Nanobody Side Chains at the Surface of a Phosphopantetheine-Binding Protein

A proline in a loop marks the binding site on our target, a phosphopantetheine-binding protein from Actinomycetes. Beside it lie nonpolar side chains, bordered by charged ones. The binder is a 112-residue nanobody. All structures and binding effects here are calculated, and only experiments could confirm them.

Target sequence: MSVEELARLVAGVWAELLGVEVGVDDDFYGLGGHSLIAVRTAARLRAELGLRVPVRVIMENPTPNALAALLADAVASAAR

Starting nanobody: EVQLVESGGGLVQAGGSLRLSCVASGILVRDRDLAWYRQPPGNERDWVATIFHRHTFYADSVKGRFTVSRDNAKNTLYLQMNSLEPEDTATYYCWDDNEEIWGQGTLVTVSS

The predicted pose of the binder on its target:
Amino acid sequence: MSVEELARLVAGVWAELLGVEVGVDDDFYGLGGHSLIAVRTAARLRAELGLRVPVRVIMENPTPNALAALLADAVASAAR
Amino acid sequence: EVQLVESGGGLVQAGGSLRLSCVASGILVRDRDLAWYRQPPGNERDWVATIFHRHTFYADSVKGRFTVSRDNAKNTLYLQMNSLEPEDTATYYCWDDNEEIWGQGTLVTVSS
């Protein structure tokens, strides 16, 4: 998946969990995100991508674009 | 069975350096999302650093002073701690996010 596709996936997940529209540069915390939402995000990423992502990593990359860049690299690493 | 064993703690003077080790068995550290946490005396356990694939993340209070790394040949996670401050005094724990297990901890005391 491209970074752009992953960013849209993350934004979609956060939109569902937070109940608002989420742009790919919107800040997770500014939208009402917190650790419980990050836990649910981790569960969705595991279900959608088969990728285990620590909650702390999600909290440290709080825009869809930032998290997507990290996830794209992690997916490429795992496939190798 | 998975085990994590921390070592390398001790007494060090402010401004000094110390390297902690977390030796793993039952898993390969190259394949795991691993972290360091610390528990200052009388306080909650605080996040220090995480290694996720080839990326590292740090708490603001330790950025620029601490470095987390893997040594795959020794199956060991390291925490290099430089420019230590008395506020770094804590028991340091290794955490495997995949197995959700802790090590037993190693005490670091930084004296002024």
């Amino acid at each position: 998946m491209s970074v752009e596709e992953l960013a849209r996936l993350v934004a979609g997940v956060w939109a569902e969990l937070l109940g608002v529209e989420v742009g790919v540069d919107d800040d997770f915390y500014g939208l009402g995100g917190h650790s419980l939402i990050a836990v649910r995000t981790a569960a969705r990423l595991r279900a959608e991508l088969g990728l285990r992502v620590p909650v702390r990593v999600i909290m440290e990359n709080p825009t869809p674009n930032a998290l997507a860049a990290l996830l794209a690299d992690a997916v490429a690493s795992a496939a190798r | 069975e998975v085990q994590l064993v921390e070592s390398g703690g001790g007494l060090v003077q402010a401004g000094g350096s110390l390297r902690l080790s977390c030796v793993a068995s039952g898993i390969l550290v190259r394949d795991r999302d691993l972290a360091w946490y610390r528990q200052p005396p009388g306080n909650e356990r605080d996040w220090v650093a995480t290694i996720f694939h080839r990326h590292t993340f740090y708490a603001d209070s330790v950025k620029g002073r601490f470095t987390v790394s893997r040594d795959n040949a020794k199956n060991t996670l390291y925490l290099q701690m430089n420019s230590l401050e008395p506020e770094d005094t804590a028991t340091y724990y290794c955490w495997d996010d995949n197995e959700e297990i802790w090590g037993q901890g190693t005490l670091v005391t930084v004296s002024s």

Residues are numbered sequentially along each chain, with no antibody numbering scheme. The target's proline is Pro54, which joins Val53, Val57, Leu70 and Ala74 in a hydrophobic patch, with Arg52, Arg56, Glu60 and Asp73 around it. The nanobody meets this surface mostly through CDR2, with additional contacts from CDR1, CDR3 and the framework. Every replacement is made in the nanobody, and each mutant is built from and compared with the best design so far.

1. F57M replaces a CDR2 phenylalanine that rests against the target's Val57, Glu60 and Leu70. The mutant is a better predicted binder and becomes the best design so far. Methionine keeps all three contacts, and the binder's His55 now lies against the target's Asp73. A flexible nonpolar chain probably fits here more easily than a rigid ring.

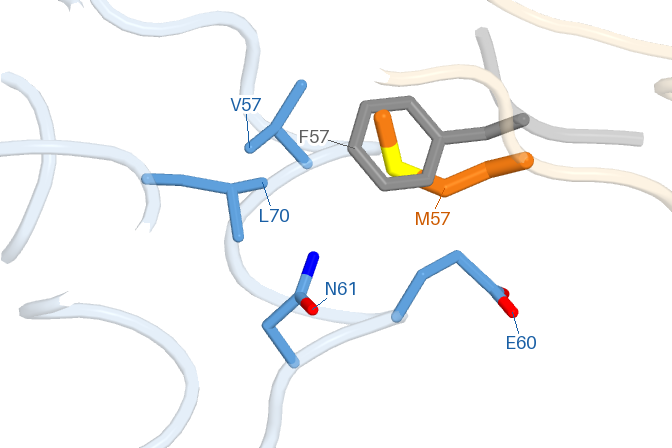
F57M beside the target's Val57, Glu60, Asn61 and Leu70, with the old side chain gray, the new one orange and target residues blue. Throughout, dashed lines are the polar contacts of just the one model drawn; some don't hold up in repeat predictions, and the text doesn't count them.

2. M57Y puts tyrosine in place of that methionine, against the target's Val57, Glu60 and Leu70. The modelled interaction gets much weaker, so Met57 stays. Tyrosine hydrogen-bonds to the target's Asn61 but leaves Leu70. The binder's Trp47 also loses its contact with Glu60, and its Arg54 and His55 fit less closely against Asp73, suggesting that the ring unsettles its neighbors.

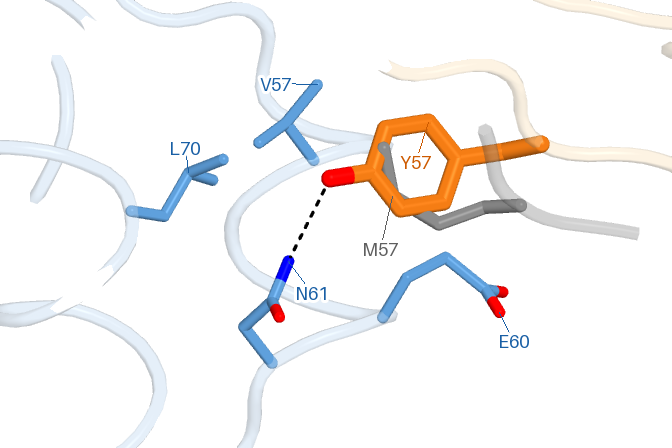
M57Y with the target's Val57, Glu60, Asn61 and Leu70.

3. R32E reverses the charge of a CDR1 residue that has no lasting contact with the target. Predicted affinity is higher, and Glu32 is carried forward. The glutamate makes no lasting contact either, so the contacts do not explain the gain. An effect on loop shape or long-range electrostatics is possible.

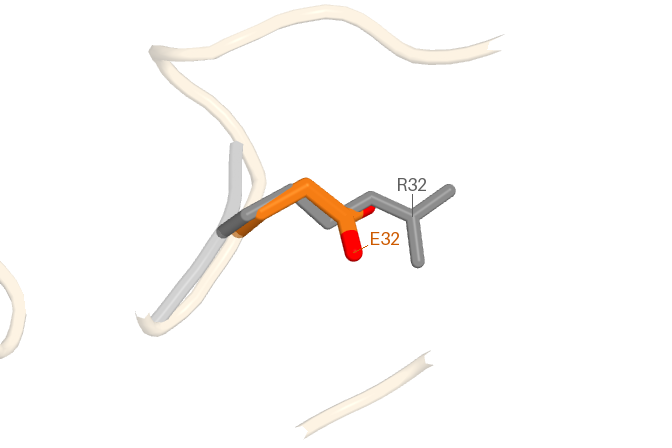
R32E, with no target residue close enough to be drawn.

4. R54Y changes a CDR2 arginine that forms a salt bridge with the target's Asp73 in the starting design but has no consistent contact in the present one. The calculation disfavors the mutant, and Arg54 remains. Tyrosine only grazes the target's Ser77. Positive charge near Asp73 may be useful even without a persistent salt bridge.

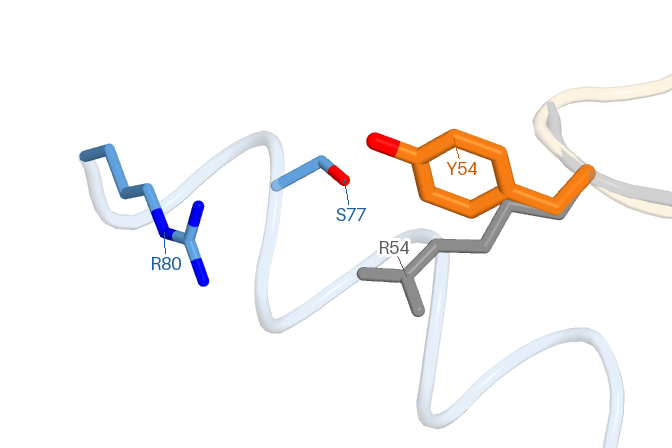
R54Y near the target's Ser77 and Arg80.

5. Y58H alters a CDR2 tyrosine that just brushes the target's Glu60. Predicted affinity is about the same, and the replacement is not kept. Histidine makes no regular contact, so the light touch of tyrosine seems to contribute little.

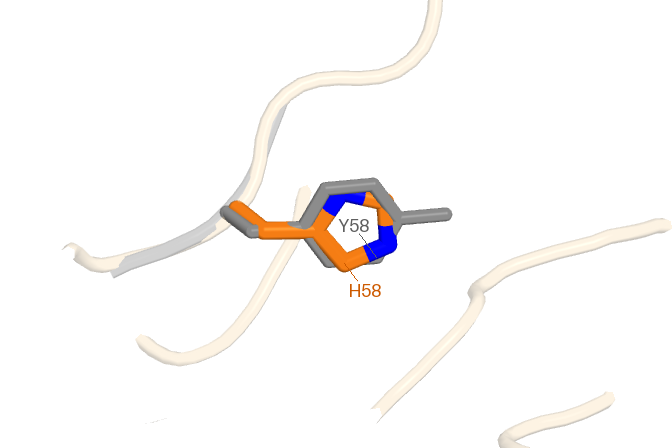
Y58H, with no target residue within drawing range.

6. M57E introduces an acid where methionine meets the target's Val57, Glu60 and Leu70. The mutant is far less likely to bind, by the model, and is dropped. Glutamate hydrogen-bonds to Asn61 but gives up Val57 and Leu70, and sits close to the like charge of Glu60. The binder's Phe52 loses its contact with Leu70 too. Repulsion and lost hydrophobic contact probably both contribute.

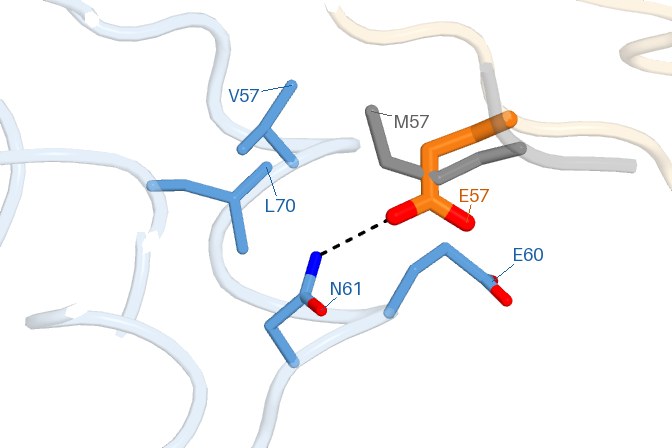
M57E among the target's Val57, Glu60, Asn61 and Leu70.

7. T50S removes a methyl group from a CDR2 threonine in marginal contact with the target's Arg56 and Val57. The modelled interaction is essentially unchanged, so Thr50 is retained. Serine skims only Arg56, and the methyl group appears dispensable.

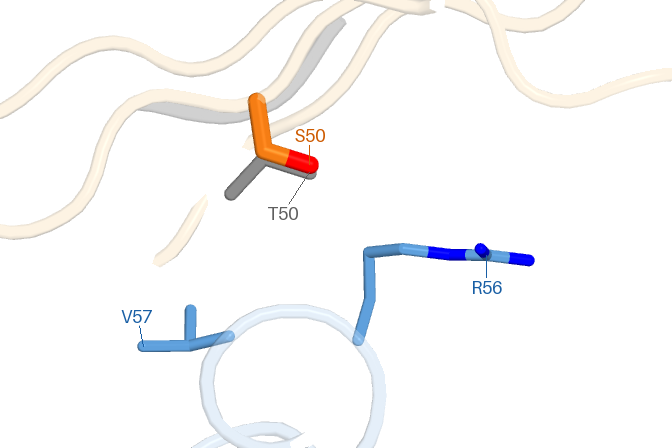
T50S next to the target's Arg56 and Val57.

8. F52W enlarges the CDR2 ring that now covers the target's Val53, Pro54, Val57, Leu70 and Ala74. The mutant is a comparable predicted binder, and Phe52 stays. Tryptophan keeps these contacts, reaches Leu51 and hydrogen-bonds to the backbone of the target's Arg52, while the binder's Asp33 gains a salt bridge with that arginine. Extra contacts need not bring a net gain, perhaps because polar groups must shed water to form them.

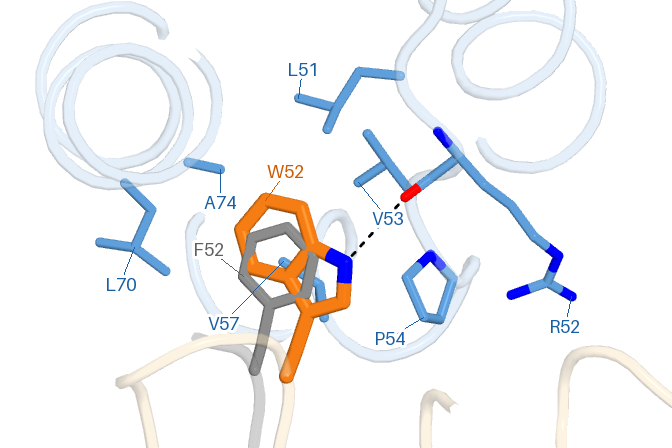
F52W with the target's Leu51, Arg52, Val53, Pro54, Val57, Leu70 and Ala74.

9. M57L substitutes a branched chain for the methionine lying against the target's Val57, Glu60 and Leu70. The calculation has no clear preference, and methionine is kept. Leucine contacts only Val57. An aliphatic side chain against that valine may supply most of what this position needs.

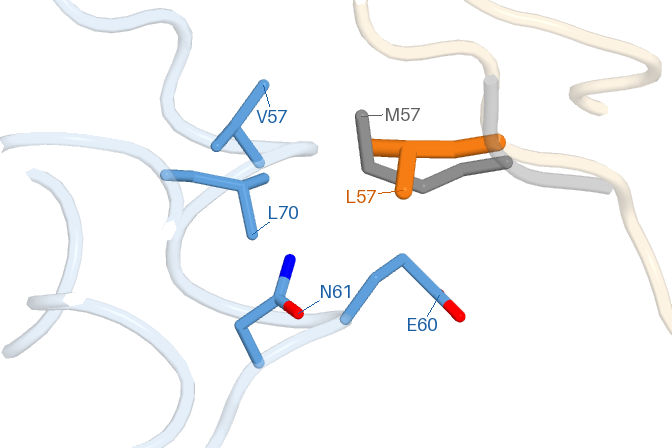
M57L beside the target's Val57, Glu60, Asn61 and Leu70.

10. F52Y adds a hydroxyl to the ring on the target's Val53, Pro54, Val57, Leu70 and Ala74. Predicted affinity holds level, and the best design so far is unchanged. Tyrosine preserves those contacts and, like tryptophan, hydrogen-bonds to the backbone of the target's Arg52. The shared aromatic surface seems to matter more than that bond.

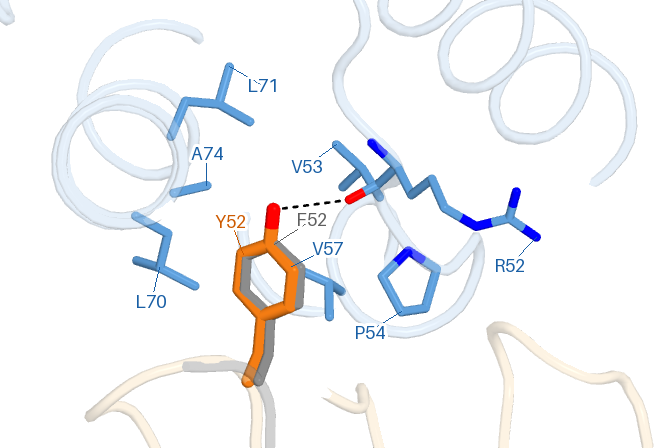
F52Y with the target's Arg52, Val53, Pro54, Val57, Leu70, Leu71 and Ala74.

11. R54P places proline in CDR2, replacing the arginine that currently has no stable target contact. The result is a much poorer predicted binder and is set aside. Proline touches the target's Asp73 and Ser77, but the binder's Phe52 loses Leu70 and its His53 loses Ala74. Besides removing the charge, proline restricts the backbone and may distort the loop.

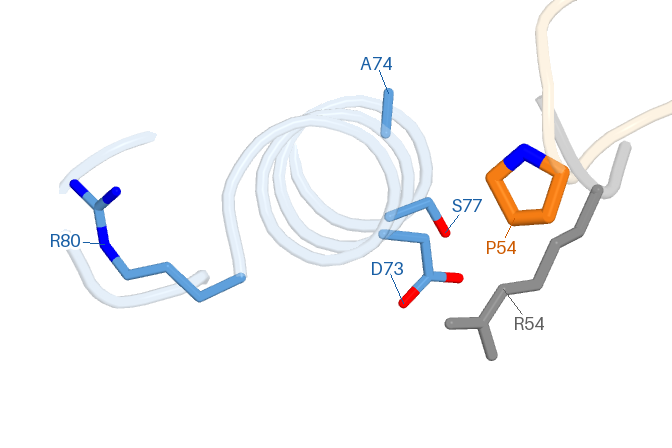
R54P near the target's Asp73, Ala74, Ser77 and Arg80.

12. H55L replaces a CDR2 histidine that contacts the target's Leu70 and Asp73 and hydrogen-bonds to the latter. The calculation strongly disfavors it, so histidine remains. Leucine touches only Leu70, while the binder's Phe52 loses Leu70 and its Met57 loses Glu60. A branched hydrophobic chain may sit badly beside Asp73 and displace neighboring residues.

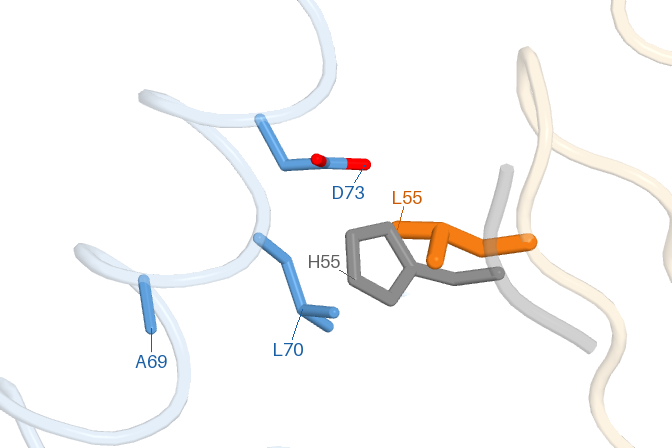
H55L beside the target's Ala69, Leu70 and Asp73.

13. F52D exchanges the ring covering the target's Val53, Pro54, Val57, Leu70 and Ala74 for a short acid. The mutant is much less likely to bind, by the model, and is discarded. No reliable binding arrangement emerges, so its contacts cannot be read. Burying a charge against a nonpolar patch would be expected to be costly.

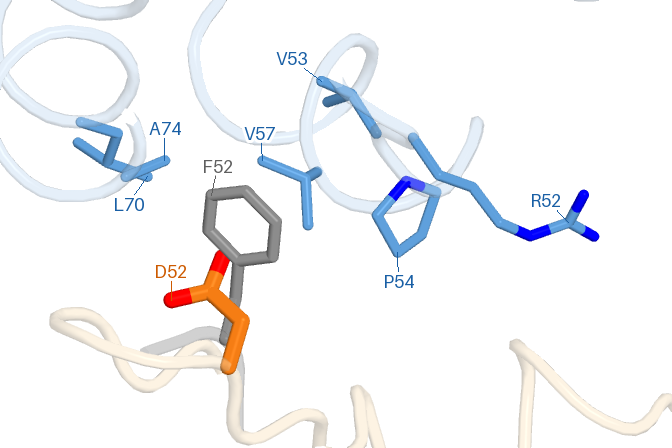
F52D laid onto the earlier design's pose, with the target's Arg52, Val53, Pro54, Val57, Leu70 and Ala74.

14. F52V sets a small nonpolar side chain where phenylalanine spans the same patch around the target's Pro54. Predicted affinity is far lower, and Phe52 stays. Again the model cannot place the nanobody with confidence. Valine is probably too short to cover the patch, even though it is hydrophobic.

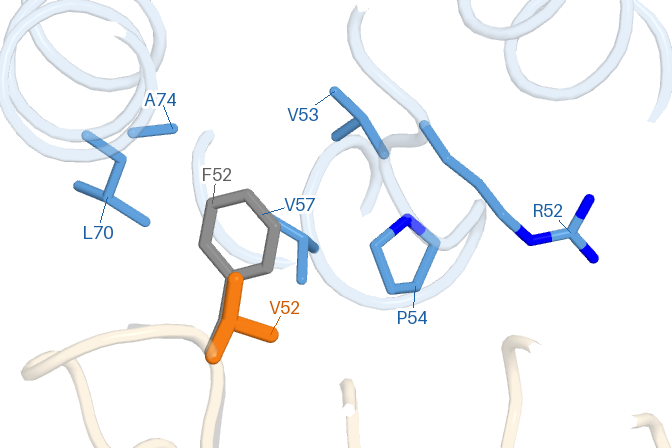
F52V superimposed on the earlier design's pose, by the target's Val53, Pro54, Val57, Leu70 and Ala74.

15. M57Y returns, now in a design carrying Glu32, where methionine still contacts the target's Val57, Glu60 and Leu70. The modelled interaction gets much weaker, and tyrosine is not adopted. It again trades Leu70 for a hydrogen bond to Asn61, and the binder's His55 fits less closely against Asp73. As with glutamate here, that bond apparently cannot make up for what is lost.

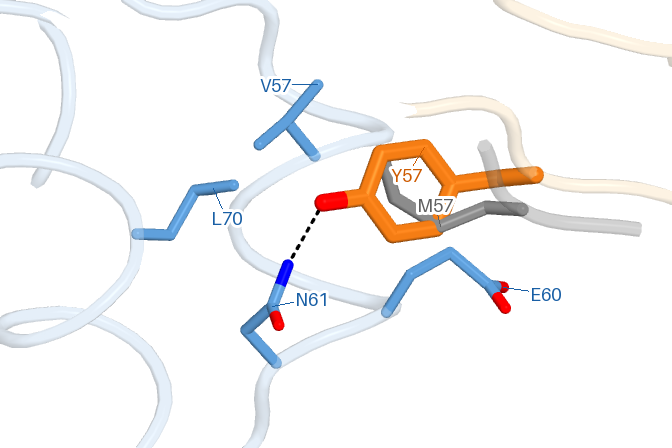
M57Y in the Glu32 design, with the target's Val57, Glu60, Asn61 and Leu70.

16. H55S shrinks the histidine that touches the target's Leu70 and hydrogen-bonds to Asp73. The mutant is favored by the calculation and becomes the best design so far. Serine contacts only Leu70. Since both serine and leucine lose the bond to Asp73, that loss alone cannot explain the leucine result. A small polar residue may let the loop settle more comfortably, though the contacts do not show this directly.

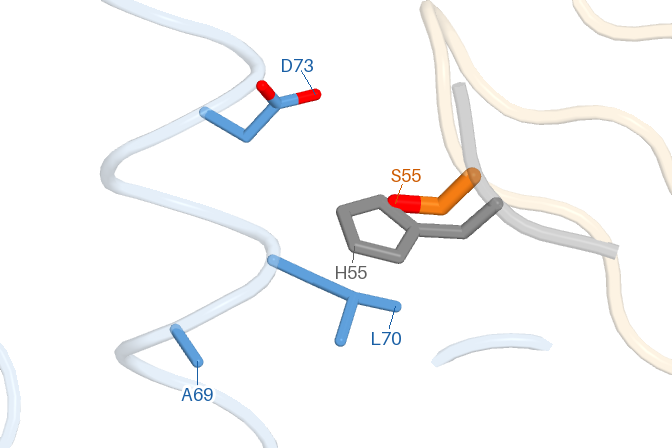
H55S next to the target's Ala69, Leu70 and Asp73.

17. D33T neutralizes a CDR1 aspartate resting on the target's Pro54. The mutant is a poorer predicted binder, so Asp33 is kept. Threonine still touches Pro54, and the binder's His53 even gains a contact with Ser77, leaving the decline unexplained by contacts. Lost attraction to the target's nearby Arg52 is one possibility.

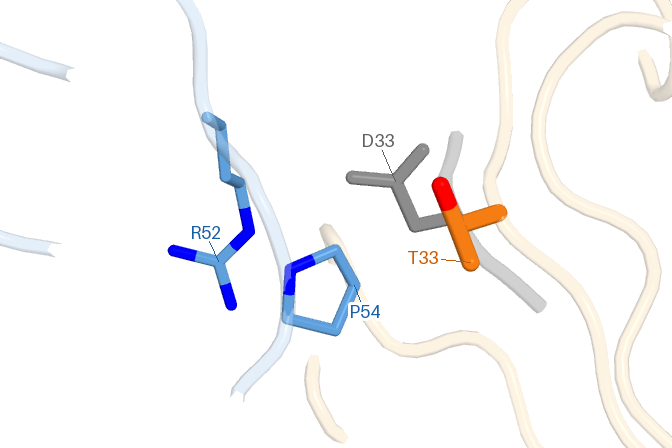
D33T with the target's Arg52 and Pro54.

18. F52I offers isoleucine in place of the ring lying across the target's Val53, Pro54, Val57, Leu70 and Ala74. Predicted affinity is much lower, and phenylalanine is retained. The calculation finds no dependable placement for the binder. Taken with valine, tyrosine and tryptophan, this suggests that the patch needs a broad, flat ring.

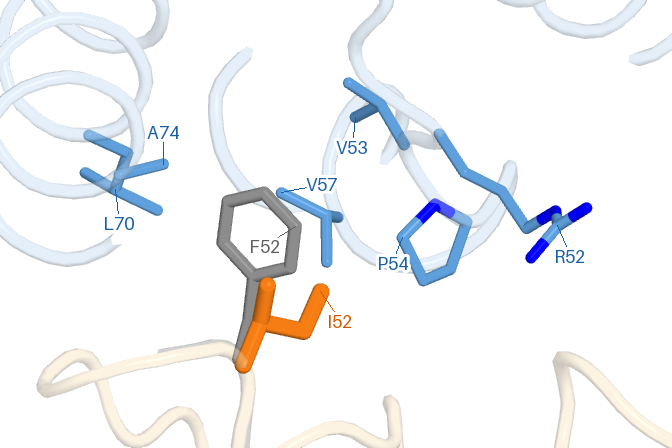
F52I overlaid on the earlier design's pose, near the target's Val53, Pro54, Val57, Leu70 and Ala74.

19. M57F restores the original phenylalanine where methionine now touches the target's Val57 and Leu70. The modelled interaction gets weaker, and Met57 stays. The ring adds contacts with Glu60 and Asn61, but the binder's Arg54 fits less closely against Asp73 and its Ser55 loses Leu70. Like tyrosine, it seems to fit at its neighbors' expense.

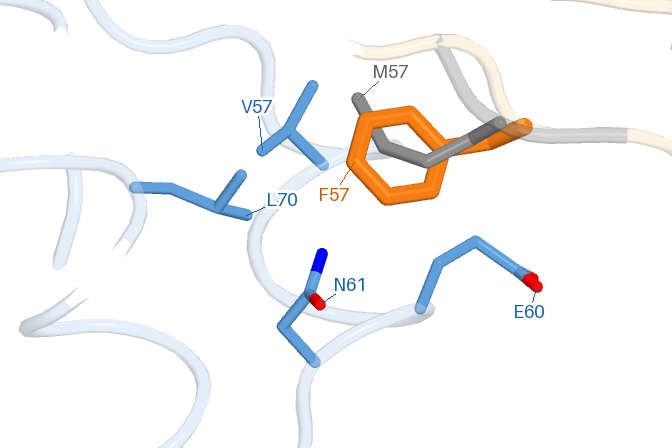
M57F among the target's Val57, Glu60, Asn61 and Leu70.

The best design overall is mutant 16, which combines F57M, R32E and H55S. It is a far better predicted binder than the starting nanobody, and its interface is modelled with confidence.

Final nanobody: EVQLVESGGGLVQAGGSLRLSCVASGILVRDEDLAWYRQPPGNERDWVATIFHRSTMYADSVKGRFTVSRDNAKNTLYLQMNSLEPEDTATYYCWDDNEEIWGQGTLVTVSS

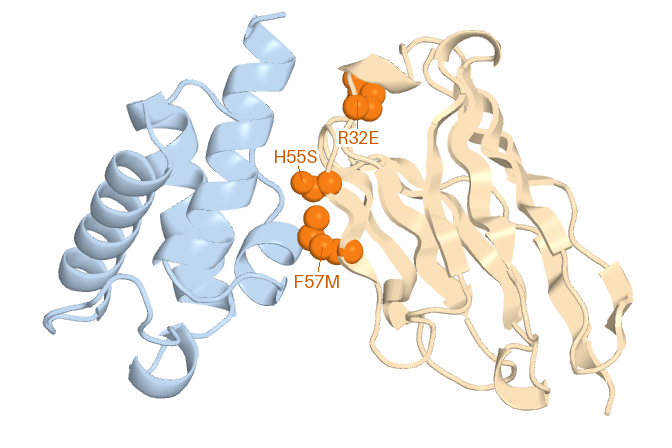
The final complex, with the target pale blue, the binder pale orange and the side chains that differ from the start as orange spheres.

For this target, the predictions favor an interface built around an aromatic ring at binder position 52, covering the target's Val53, Pro54, Val57, Leu70 and Ala74. Phenylalanine, tyrosine and tryptophan serve about equally. Position 57 does best with methionine or leucine against the target's Val57, and position 55 with a small polar serine beside Leu70. The predictions also prefer the binder's Arg54, which forms a salt bridge with Asp73 in the final model, its Asp33 on Pro54, and its Glu32 away from direct contact.

Positions 50 and 58 tolerate the replacements tried. The binder's Trp47, His53, Asp97 and Asn98 also touch the target, but their preferences are untested. By the model, the things to avoid are aspartate or branched aliphatic residues at binder position 52, rings or an acid at 57, leucine at 55, threonine at 33, and tyrosine or especially proline at 54.